Tuning a nanobody against a KOW domain-containing protein

The target is a KOW domain-containing protein, or possibly one domain of it, and the binding site lies on a helical surface.

Target sequence: MTDKWWLNLRSGDKVYIVGDRRKNSGVATVLQNGKKYIHVVHEARALRVNKSSGRLEDYPKTLIYKSEKHHMVAVDARCQFAGMLQQLSDLHRDDSFIPTEEQLQALNLYLESLR

Starting nanobody, 126 residues: QVQLQESGGGLVQAGGSLRLSCAASGSKLSLYTSGWYRQAPGKEREFVAGINRLGSTLYADSVKGRFTISRDNAKNTVYLQMNSLKPEDTAVYYCAVSKLFLLRLLRGDPSFWKYWGQGTQVTVSS

This is the structural model for those sequences.
Amino acid sequence: MTDKWWLNLRSGDKVYIVGDRRKNSGVATVLQNGKKYIHVVHEARALRVNKSSGRLEDYPKTLIYKSEKHHMVAVDARCQFAGMLQQLSDLHRDDSFIPTEEQLQALNLYLESLR
Amino acid sequence: QVQLQESGGGLVQAGGSLRLSCAASGSKLSLYTSGWYRQAPGKEREFVAGINRLGSTLYADSVKGRFTISRDNAKNTVYLQMNSLKPEDTAVYYCAVSKLFLLRLLRGDPSFWKYWGQGTQVTVSS
């Protein structure tokens, strides 16, 4: 994520947390946006969001989202990207595919946009 | 900005066939998921069929086996082949496109479809 949208959260704002074996998916309410952490409540539990990463401090694999819809769109984007990676892999394995200079430049520009 | 124009609607007897076309301009359909919706008088607009950028399809249960969605990227057009038509298929048919990929997500929330056509009437007489 290149956009740190969570830095602008305020008390009372809602975020979405994706569950795992230890917690349910659902909406959390922002209590305060502190210096290092954003404090939220999810299912009556106090949780901390690390502002540098947008992840829960005590569940570091868990990102927060703006909403359930935002999460669904993120999943969709990751699935689409995975399909594109598979297509590029298939092209690489086809030794009869010789990319043109124009095709290489387009890919280079895309990779530069990710920095 | 994508502009969509449906065509191919009309009056047909039950058991007949029609092929709807949706011509796109302003962008290439190969960059989008395409879908068809329909709206009968007095009813809400309902999902009919969708096709994503990789060619995967999803159909409403009511049309499975009778309708086929397809896309011709060279003509920048998406099609709906409708066979074995029934009077309950009577509706205005709309095409729509989205940048999202997952058809089950798109079927579940019509707000994910960003651009819509104006619609074409299909009337199936008994």
């Amino acid at each position: 994520m290149t956009d740190k949208w969570w830095l602008n959260l305020r008390s009372g704002d809602k975020v979405y947390i994706v569950g795992d074996r230890r917690k349910n998916s659902g909406v959390a309410t922002v209590l305060q946006n502190g210096k290092k952490y954003i404090h939220v409540v999810h299912e009556a539990r106090a949780l901390r969001v690390n502002k540098s990463s947008g992840r829960l401090e005590d569940y570091p694999k868990t990102l927060i989202y703006k909403s359930e819809k935002h999460h669904m769109v993120a999943v969709d984007a990751r699935c689409q990207f995975a399909g594109m990676l598979q297509q590029l892999s298939d092209l690489h394995r086809d030794d009869s595919f010789i990319p043109t200079e124009e095709q290489l430049q387009a890919l280079n520009l895309y990779l530069e946009s990710l920095r | 900005q994508v502009q969509l124009q449906e065509s191919g609607g009309g009056l047909v007897q039950a058991g007949g066939s029609l092929r709807l076309s949706c011509a796109a301009s302003g962008s290439k359909l190969s960059l989008y998921t395409s879908g068809w919706y329909r709206q009968a008088p007095g009813k809400e607009r309902e999902f009919v069929a969708g096709i994503n950028r990789l060619g995967s399809t999803l159909y409403a249960d009511s049309v499975k086996g009778r309708f086929t969605i397809s896309r011709d990227n060279a003509k920048n057009t998406v099609y709906l082949q409708m066979n074995s038509l029934k009077p309950e298929d009577t509706a205005v048919y709309y095409c729509a496109v989205s940048k999202l990929f997952l058809l089950r997500l798109l079927r579940g929330d019509p707000s994910f479809w960003k651009y819509w056509g104006q619609g074409t009437q299909v009337t199936v007489s008994s």

The site runs from target Glu68 to Met84, mixing charged, polar and hydrophobic side chains. The nanobody meets it with its CDR3 loop and with position 53 of CDR2. Numbering is sequential along each chain, not by an antibody scheme. All structures and binding effects here come from computation, not experiment.

Each step alters the parent sequence, the best design so far, and its changes carry forward only if they improve on it.

1. What do R53Y and K99W do? Binder Arg53 hydrogen-bonds to target Gln80, which binder Lys99 only grazes. The variant scores above the start and becomes the parent sequence. Tyr53 keeps the hydrogen bond and also rests against Gln80. Trp99 covers target Val73 and Ala77 and makes a backbone hydrogen bond with Gln80. The added packing probably outweighs a lost contact between binder Leu102 and target Cys79, though neither change can be credited alone.

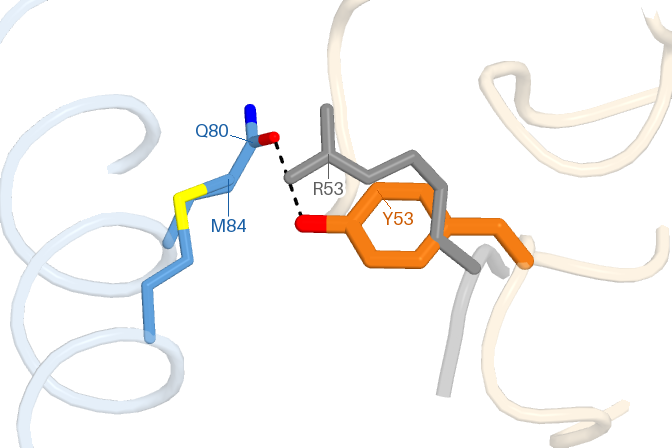
R53Y near target Gln80 and Met84, with the old side chain gray, the new one orange and target residues blue. Only one of the repeated predictions is pictured each time, with dashes for its possible hydrogen bonds; a bond that most other predictions lack is treated as absent in the text.

2. How do Y53L and L100D fare? Binder Tyr53 bonds to target Gln80, and binder Leu100 lies against target Val73 and Asp76. The predicted effect is strongly negative, and the model cannot place the nanobody reliably. An aspartate beside Asp76 may be repelled, while leucine cannot supply tyrosine's hydrogen bond.

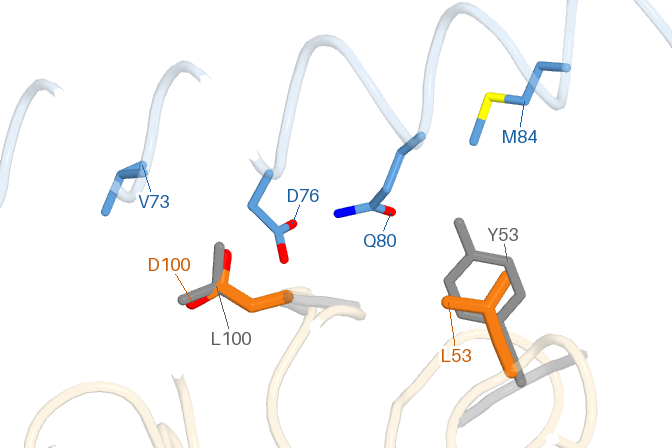
L100D and Y53L overlaid on the parent pose, with target Val73, Asp76, Gln80 and Met84.

3. What about W99R with L102A? Binder Trp99 contacts target Val73, Ala77 and Gln80, while binder Leu102 meets target Asp76 through packing and a backbone hydrogen bond. This pair scores far below the parent sequence. No convincing complex emerges, perhaps because both changes remove hydrophobic surface.

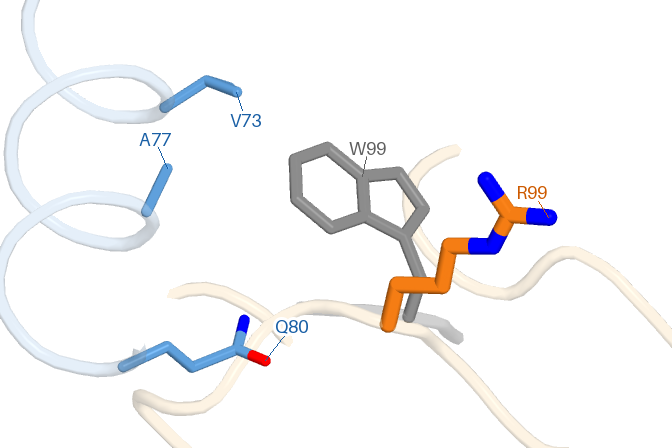
W99R beside target Val73, Ala77 and Gln80.

4. What follows from Y53F and S111R? Binder Tyr53 and Ser111 hydrogen-bond to target Gln80 and Lys69, respectively. By the model, the variant is far less likely to bind, and its position is uncertain. Phenylalanine lacks tyrosine's hydroxyl, and arginine brings positive charge toward a lysine, so either could be responsible.

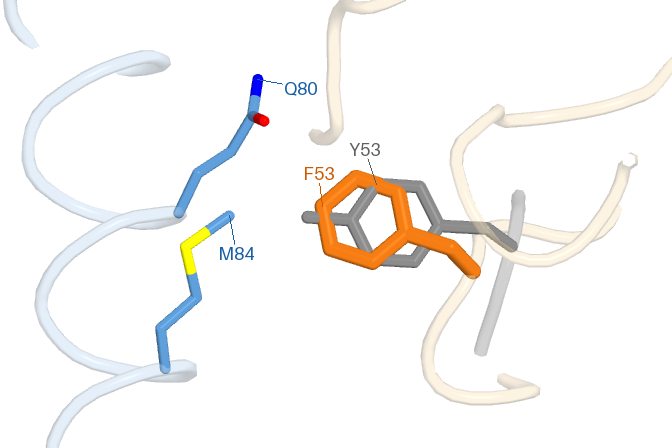
Y53F beside target Gln80 and Met84.

5. How does the interface respond to L102F and F112Q? Binder Leu102 sits against target Asp76, and binder Phe112 against target Lys69 and Val73. The result falls far below the parent sequence, with no dependable binding geometry. A ring may crowd position 102, and polar glutamine may cover Val73 poorly.

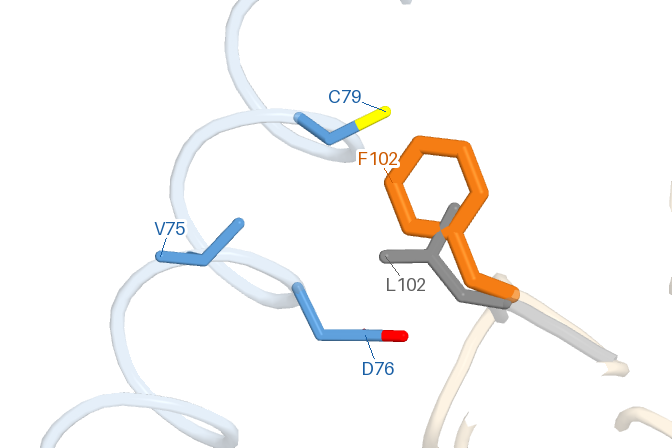
L102F overlaid on the parent pose, with target Val75, Asp76 and Cys79.

6. What if Y53L is paired with L100A? Binder Tyr53 engages target Gln80, while binder Leu100 covers target Val73 and Asp76. The predicted effect is large and negative, and the complex is unresolved. No charge is added this time, which suggests that losing packing and the tyrosine hydrogen bond is damaging enough.

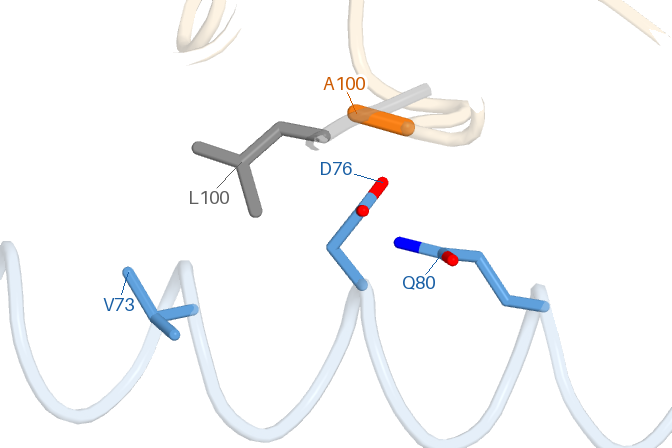
L100A with target Val73, Asp76 and Gln80.

7. Where do D109L and F112Y lead? Binder Asp109, initially salt-bridged to target Lys69, now only brushes it, and binder Phe112 leans on target Lys69 and Val73. The variant scores far below the parent sequence and has no trustworthy placement. Burying a new hydroxyl near Val73 could be costly, but there are no contacts to confirm this.

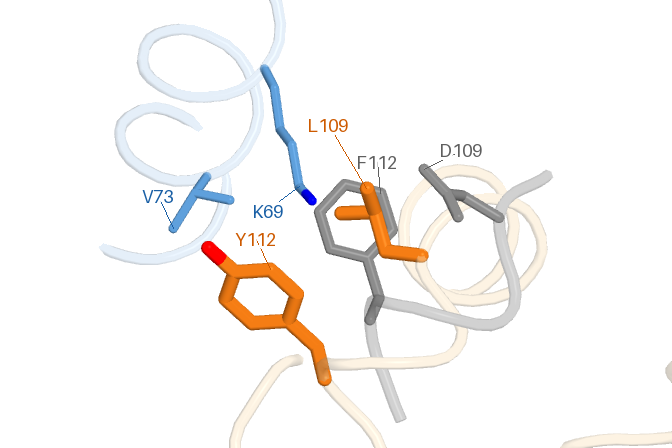
F112Y and D109L near target Lys69 and Val73.

8. What happens with Y53I and L102N? Binder Tyr53 and Leu102 pack and hydrogen-bond with target Gln80 and Asp76, respectively. The model finds this design less likely to bind. Ile53 hardly reaches Gln80. Asn102 keeps the backbone bond, but neither it nor binder Leu105 now packs against Asp76. The sparser packing and missing Gln80 bond plausibly explain the drop.

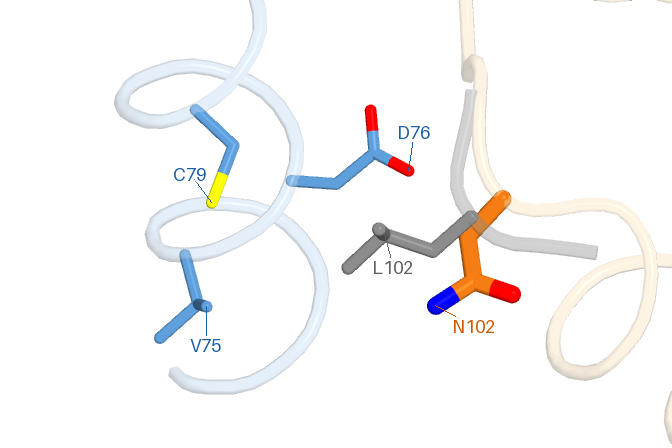
L102N with target Val75, Asp76 and Cys79.

9. What comes of D109W and F112L? Binder Asp109 skims target Lys69, and binder Phe112 touches both Lys69 and Val73. The predicted effect is positive, making this the parent sequence. Trp109 spreads across target Glu68, Lys69 and Met72, while Leu112 retains phenylalanine's contacts. The broad tryptophan ring probably suits methionine and the carbon stems of the charged residues, although the leucine may contribute too.

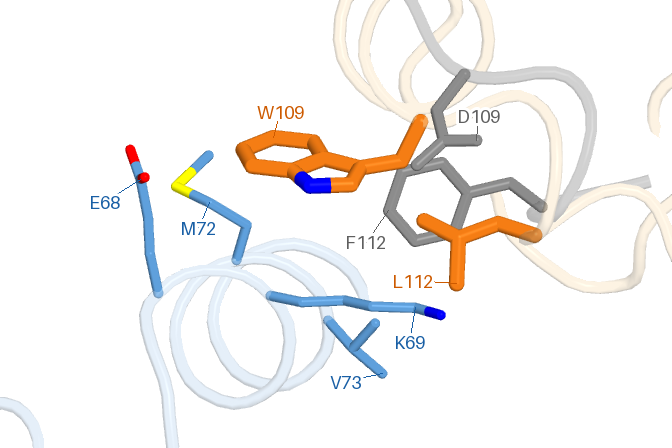
F112L and D109W with target Glu68, Lys69, Met72 and Val73.

10. How do W99T and L112V compare? Binder Trp99 and Leu112 both touch target Val73, with the former also reaching Ala77 and Gln80 and the latter Lys69. The pair scores far below the parent sequence, leaving the binding arrangement unclear. Both replacements are shorter and branch near the backbone, so they may fall short of the helix.

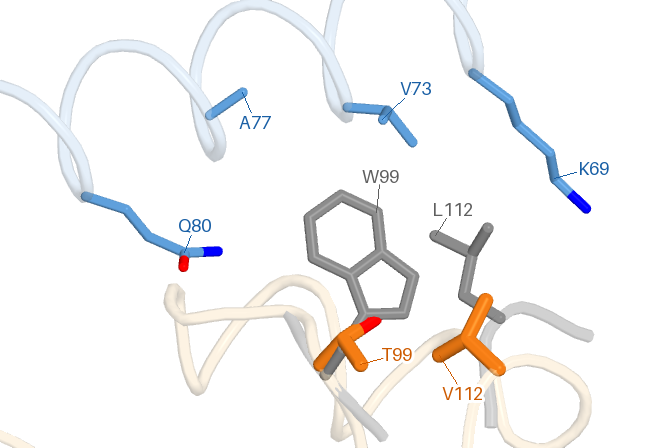
W99T and L112V with target Lys69, Val73, Ala77 and Gln80.

11. What is the effect of L105R and W109H? Binder Leu105 rests on target Met72 and Asp76, and binder Trp109 spans target Glu68, Lys69 and Met72. Binding becomes much less likely by the model, which offers no reliable structure. More polar side chains may strip Met72 of its hydrophobic cover.

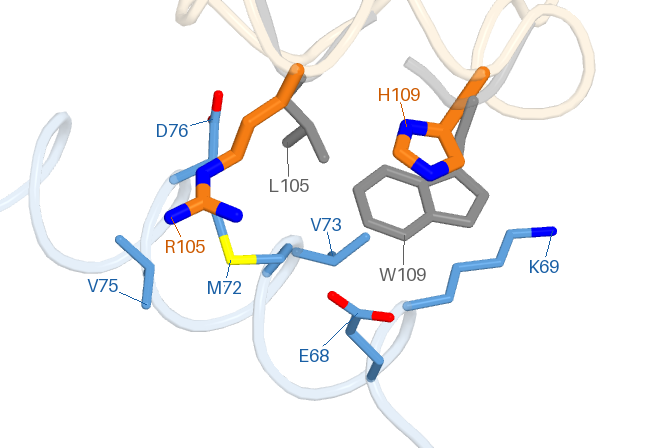
L105R and W109H overlaid on the parent pose, with target Glu68, Lys69, Met72 and Asp76.

12. What do L100T and F101L bring? Binder Leu100 contacts target Val73 and Asp76, while binder Phe101 lies against target Gln80 and has a backbone hydrogen bond with Asp76. The predicted effect is strongly negative, with no settled pose. Threonine may be too small or polar here, though this step alone cannot separate the changes.

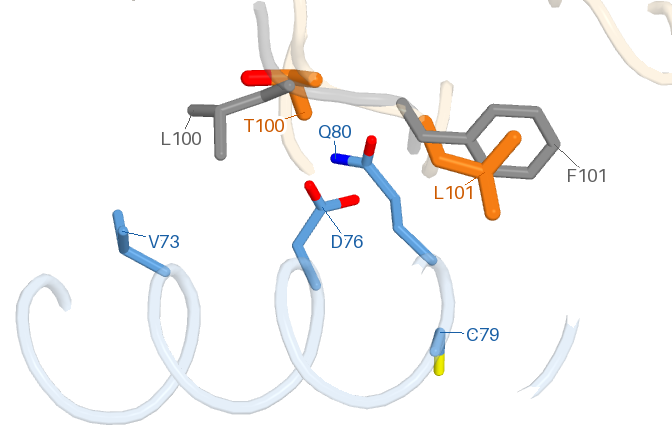
F101L and L100T with target Val73, Asp76, Cys79 and Gln80.

13. How does Y53F do alongside L100I? Binder Tyr53 bonds to target Gln80, and binder Leu100 meets target Val73 and Asp76. The variant lands far below the parent sequence. Ile100 keeps leucine's contacts, and Phe53 still touches Gln80 but loses the hydrogen bond. That makes the missing hydroxyl the likelier cause.

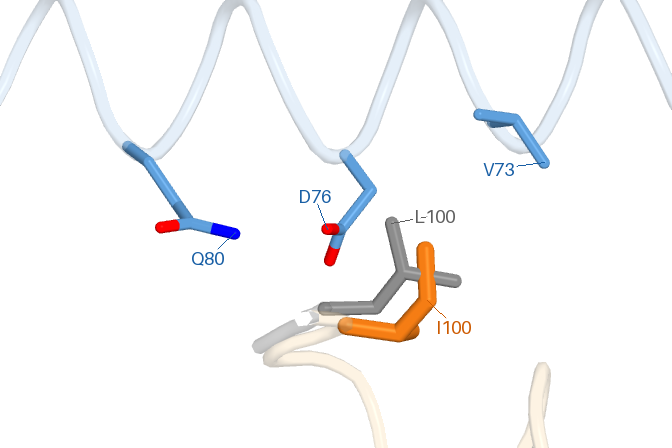
L100I beside target Val73, Asp76 and Gln80.

14. And Y53N with L100H? These again replace the binder's tyrosine at target Gln80 and its leucine at target Val73 and Asp76. The model rates binding far less likely. His100 keeps the packing and hydrogen-bonds to Asp76, and binder Leu102 gains contact with target Val75. However, Asn53 has no lasting contact, binder Trp99 leaves Val73 and Ala77, and binder Ser111 loses its bond to target Lys69. These losses seem to outweigh the gains.

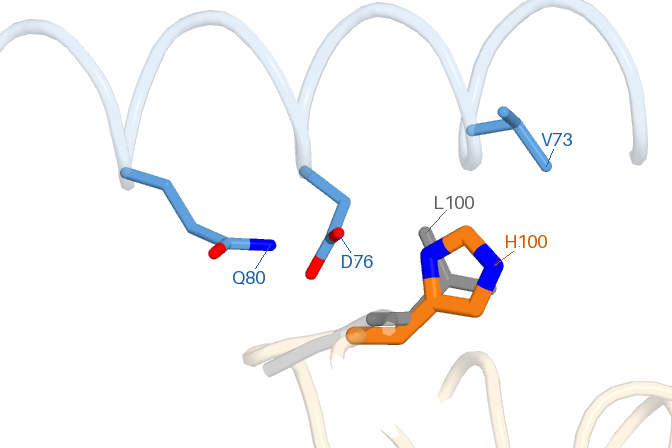
L100H beside target Val73, Asp76 and Gln80.

15. What if L100I joins F101L? Binder Leu100 touches target Val73 and Asp76, and binder Phe101 touches Asp76 and Gln80. The variant scores about level with the parent sequence, which stays in place. Both new residues preserve the old contacts. Only position 100 differs from step 12, so isoleucine is clearly preferred to threonine there, probably for its greater hydrophobic bulk. The result also points further toward Y53F as the problem in step 13.

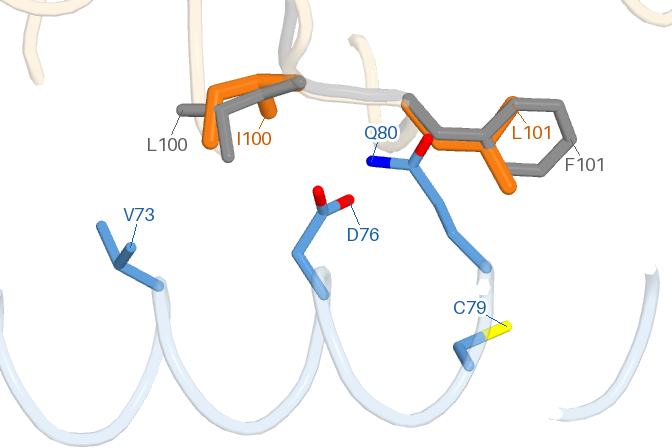
L100I and F101L with target Val73, Asp76, Cys79 and Gln80.

16. How do Y53G and L100V play out? Binder Tyr53 holds target Gln80, while binder Leu100 lies over target Val73 and Asp76. The design scores far below the parent sequence and cannot be placed with confidence. Glycine removes a side chain and valine shortens another, presumably leaving too little contact.

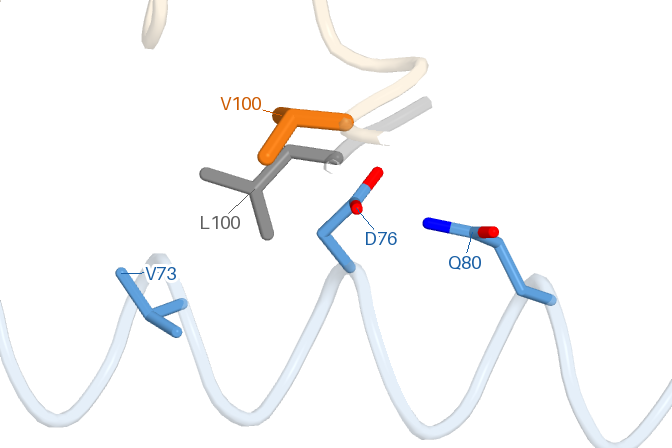
L100V beside target Val73, Asp76 and Gln80.

17. What do F101I and G108R do together? Binder Phe101 contacts target Asp76 and Gln80, whereas binder Gly108 has no consistent partner. The predicted effect is positive, and both changes are kept. Ile101 preserves the backbone bond and the packing, while Arg108 forms a salt bridge with target Glu68. This charge pair is a plausible source of the gain, though it is not tested alone.

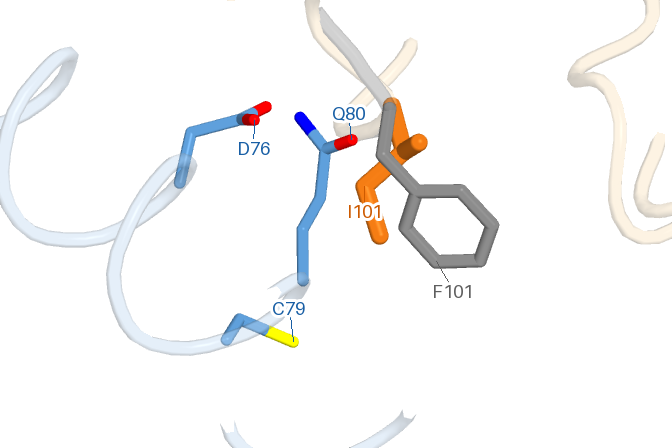
F101I beside target Asp76, Cys79 and Gln80.

The best design overall comes from step 17 and carries R53Y, K99W, F101I, G108R, D109W and F112L. It scores far above the start, with moderate confidence in its predicted interface.

Final sequence: QVQLQESGGGLVQAGGSLRLSCAASGSKLSLYTSGWYRQAPGKEREFVAGINYLGSTLYADSVKGRFTISRDNAKNTVYLQMNSLKPEDTAVYYCAVSWLILLRLLRRWPSLWKYWGQGTQVTVSS

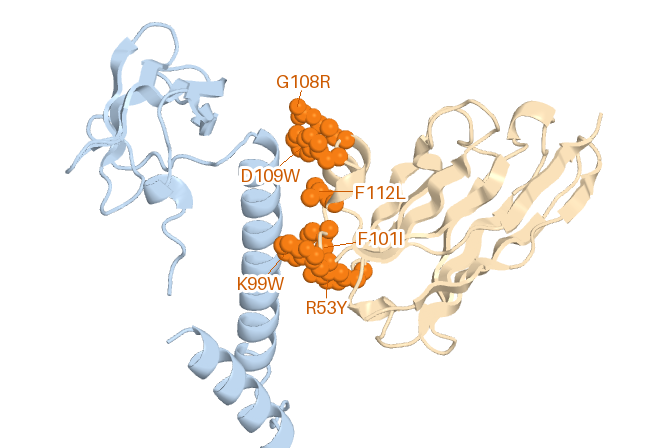
The final complex, with the target pale blue, the binder pale orange and side chains that differ from the start as orange spheres.

Against this target, the predictions favor a hydrophobic CDR3 laid along the helix. Large rings at binder positions 99 and 109 cover target Val73 and Ala77, and Glu68, Lys69 and Met72, respectively. Leucine-sized side chains at binder positions 100, 102, 105 and 112 fill in around target Met72, Val73 and Asp76. Binder position 101 accepts phenylalanine, leucine or isoleucine and, like 102, makes a backbone hydrogen bond with Asp76.

Around that core, the predictions favor matched polar partners: binder Tyr53 for target Gln80, Ser111 for Lys69, and Arg108 for Glu68. They disfavor replacing Tyr53, putting small or polar residues in the core, and placing like charges beside target Asp76 or Lys69. Because the changes come in pairs, most of these single-position preferences remain inferences.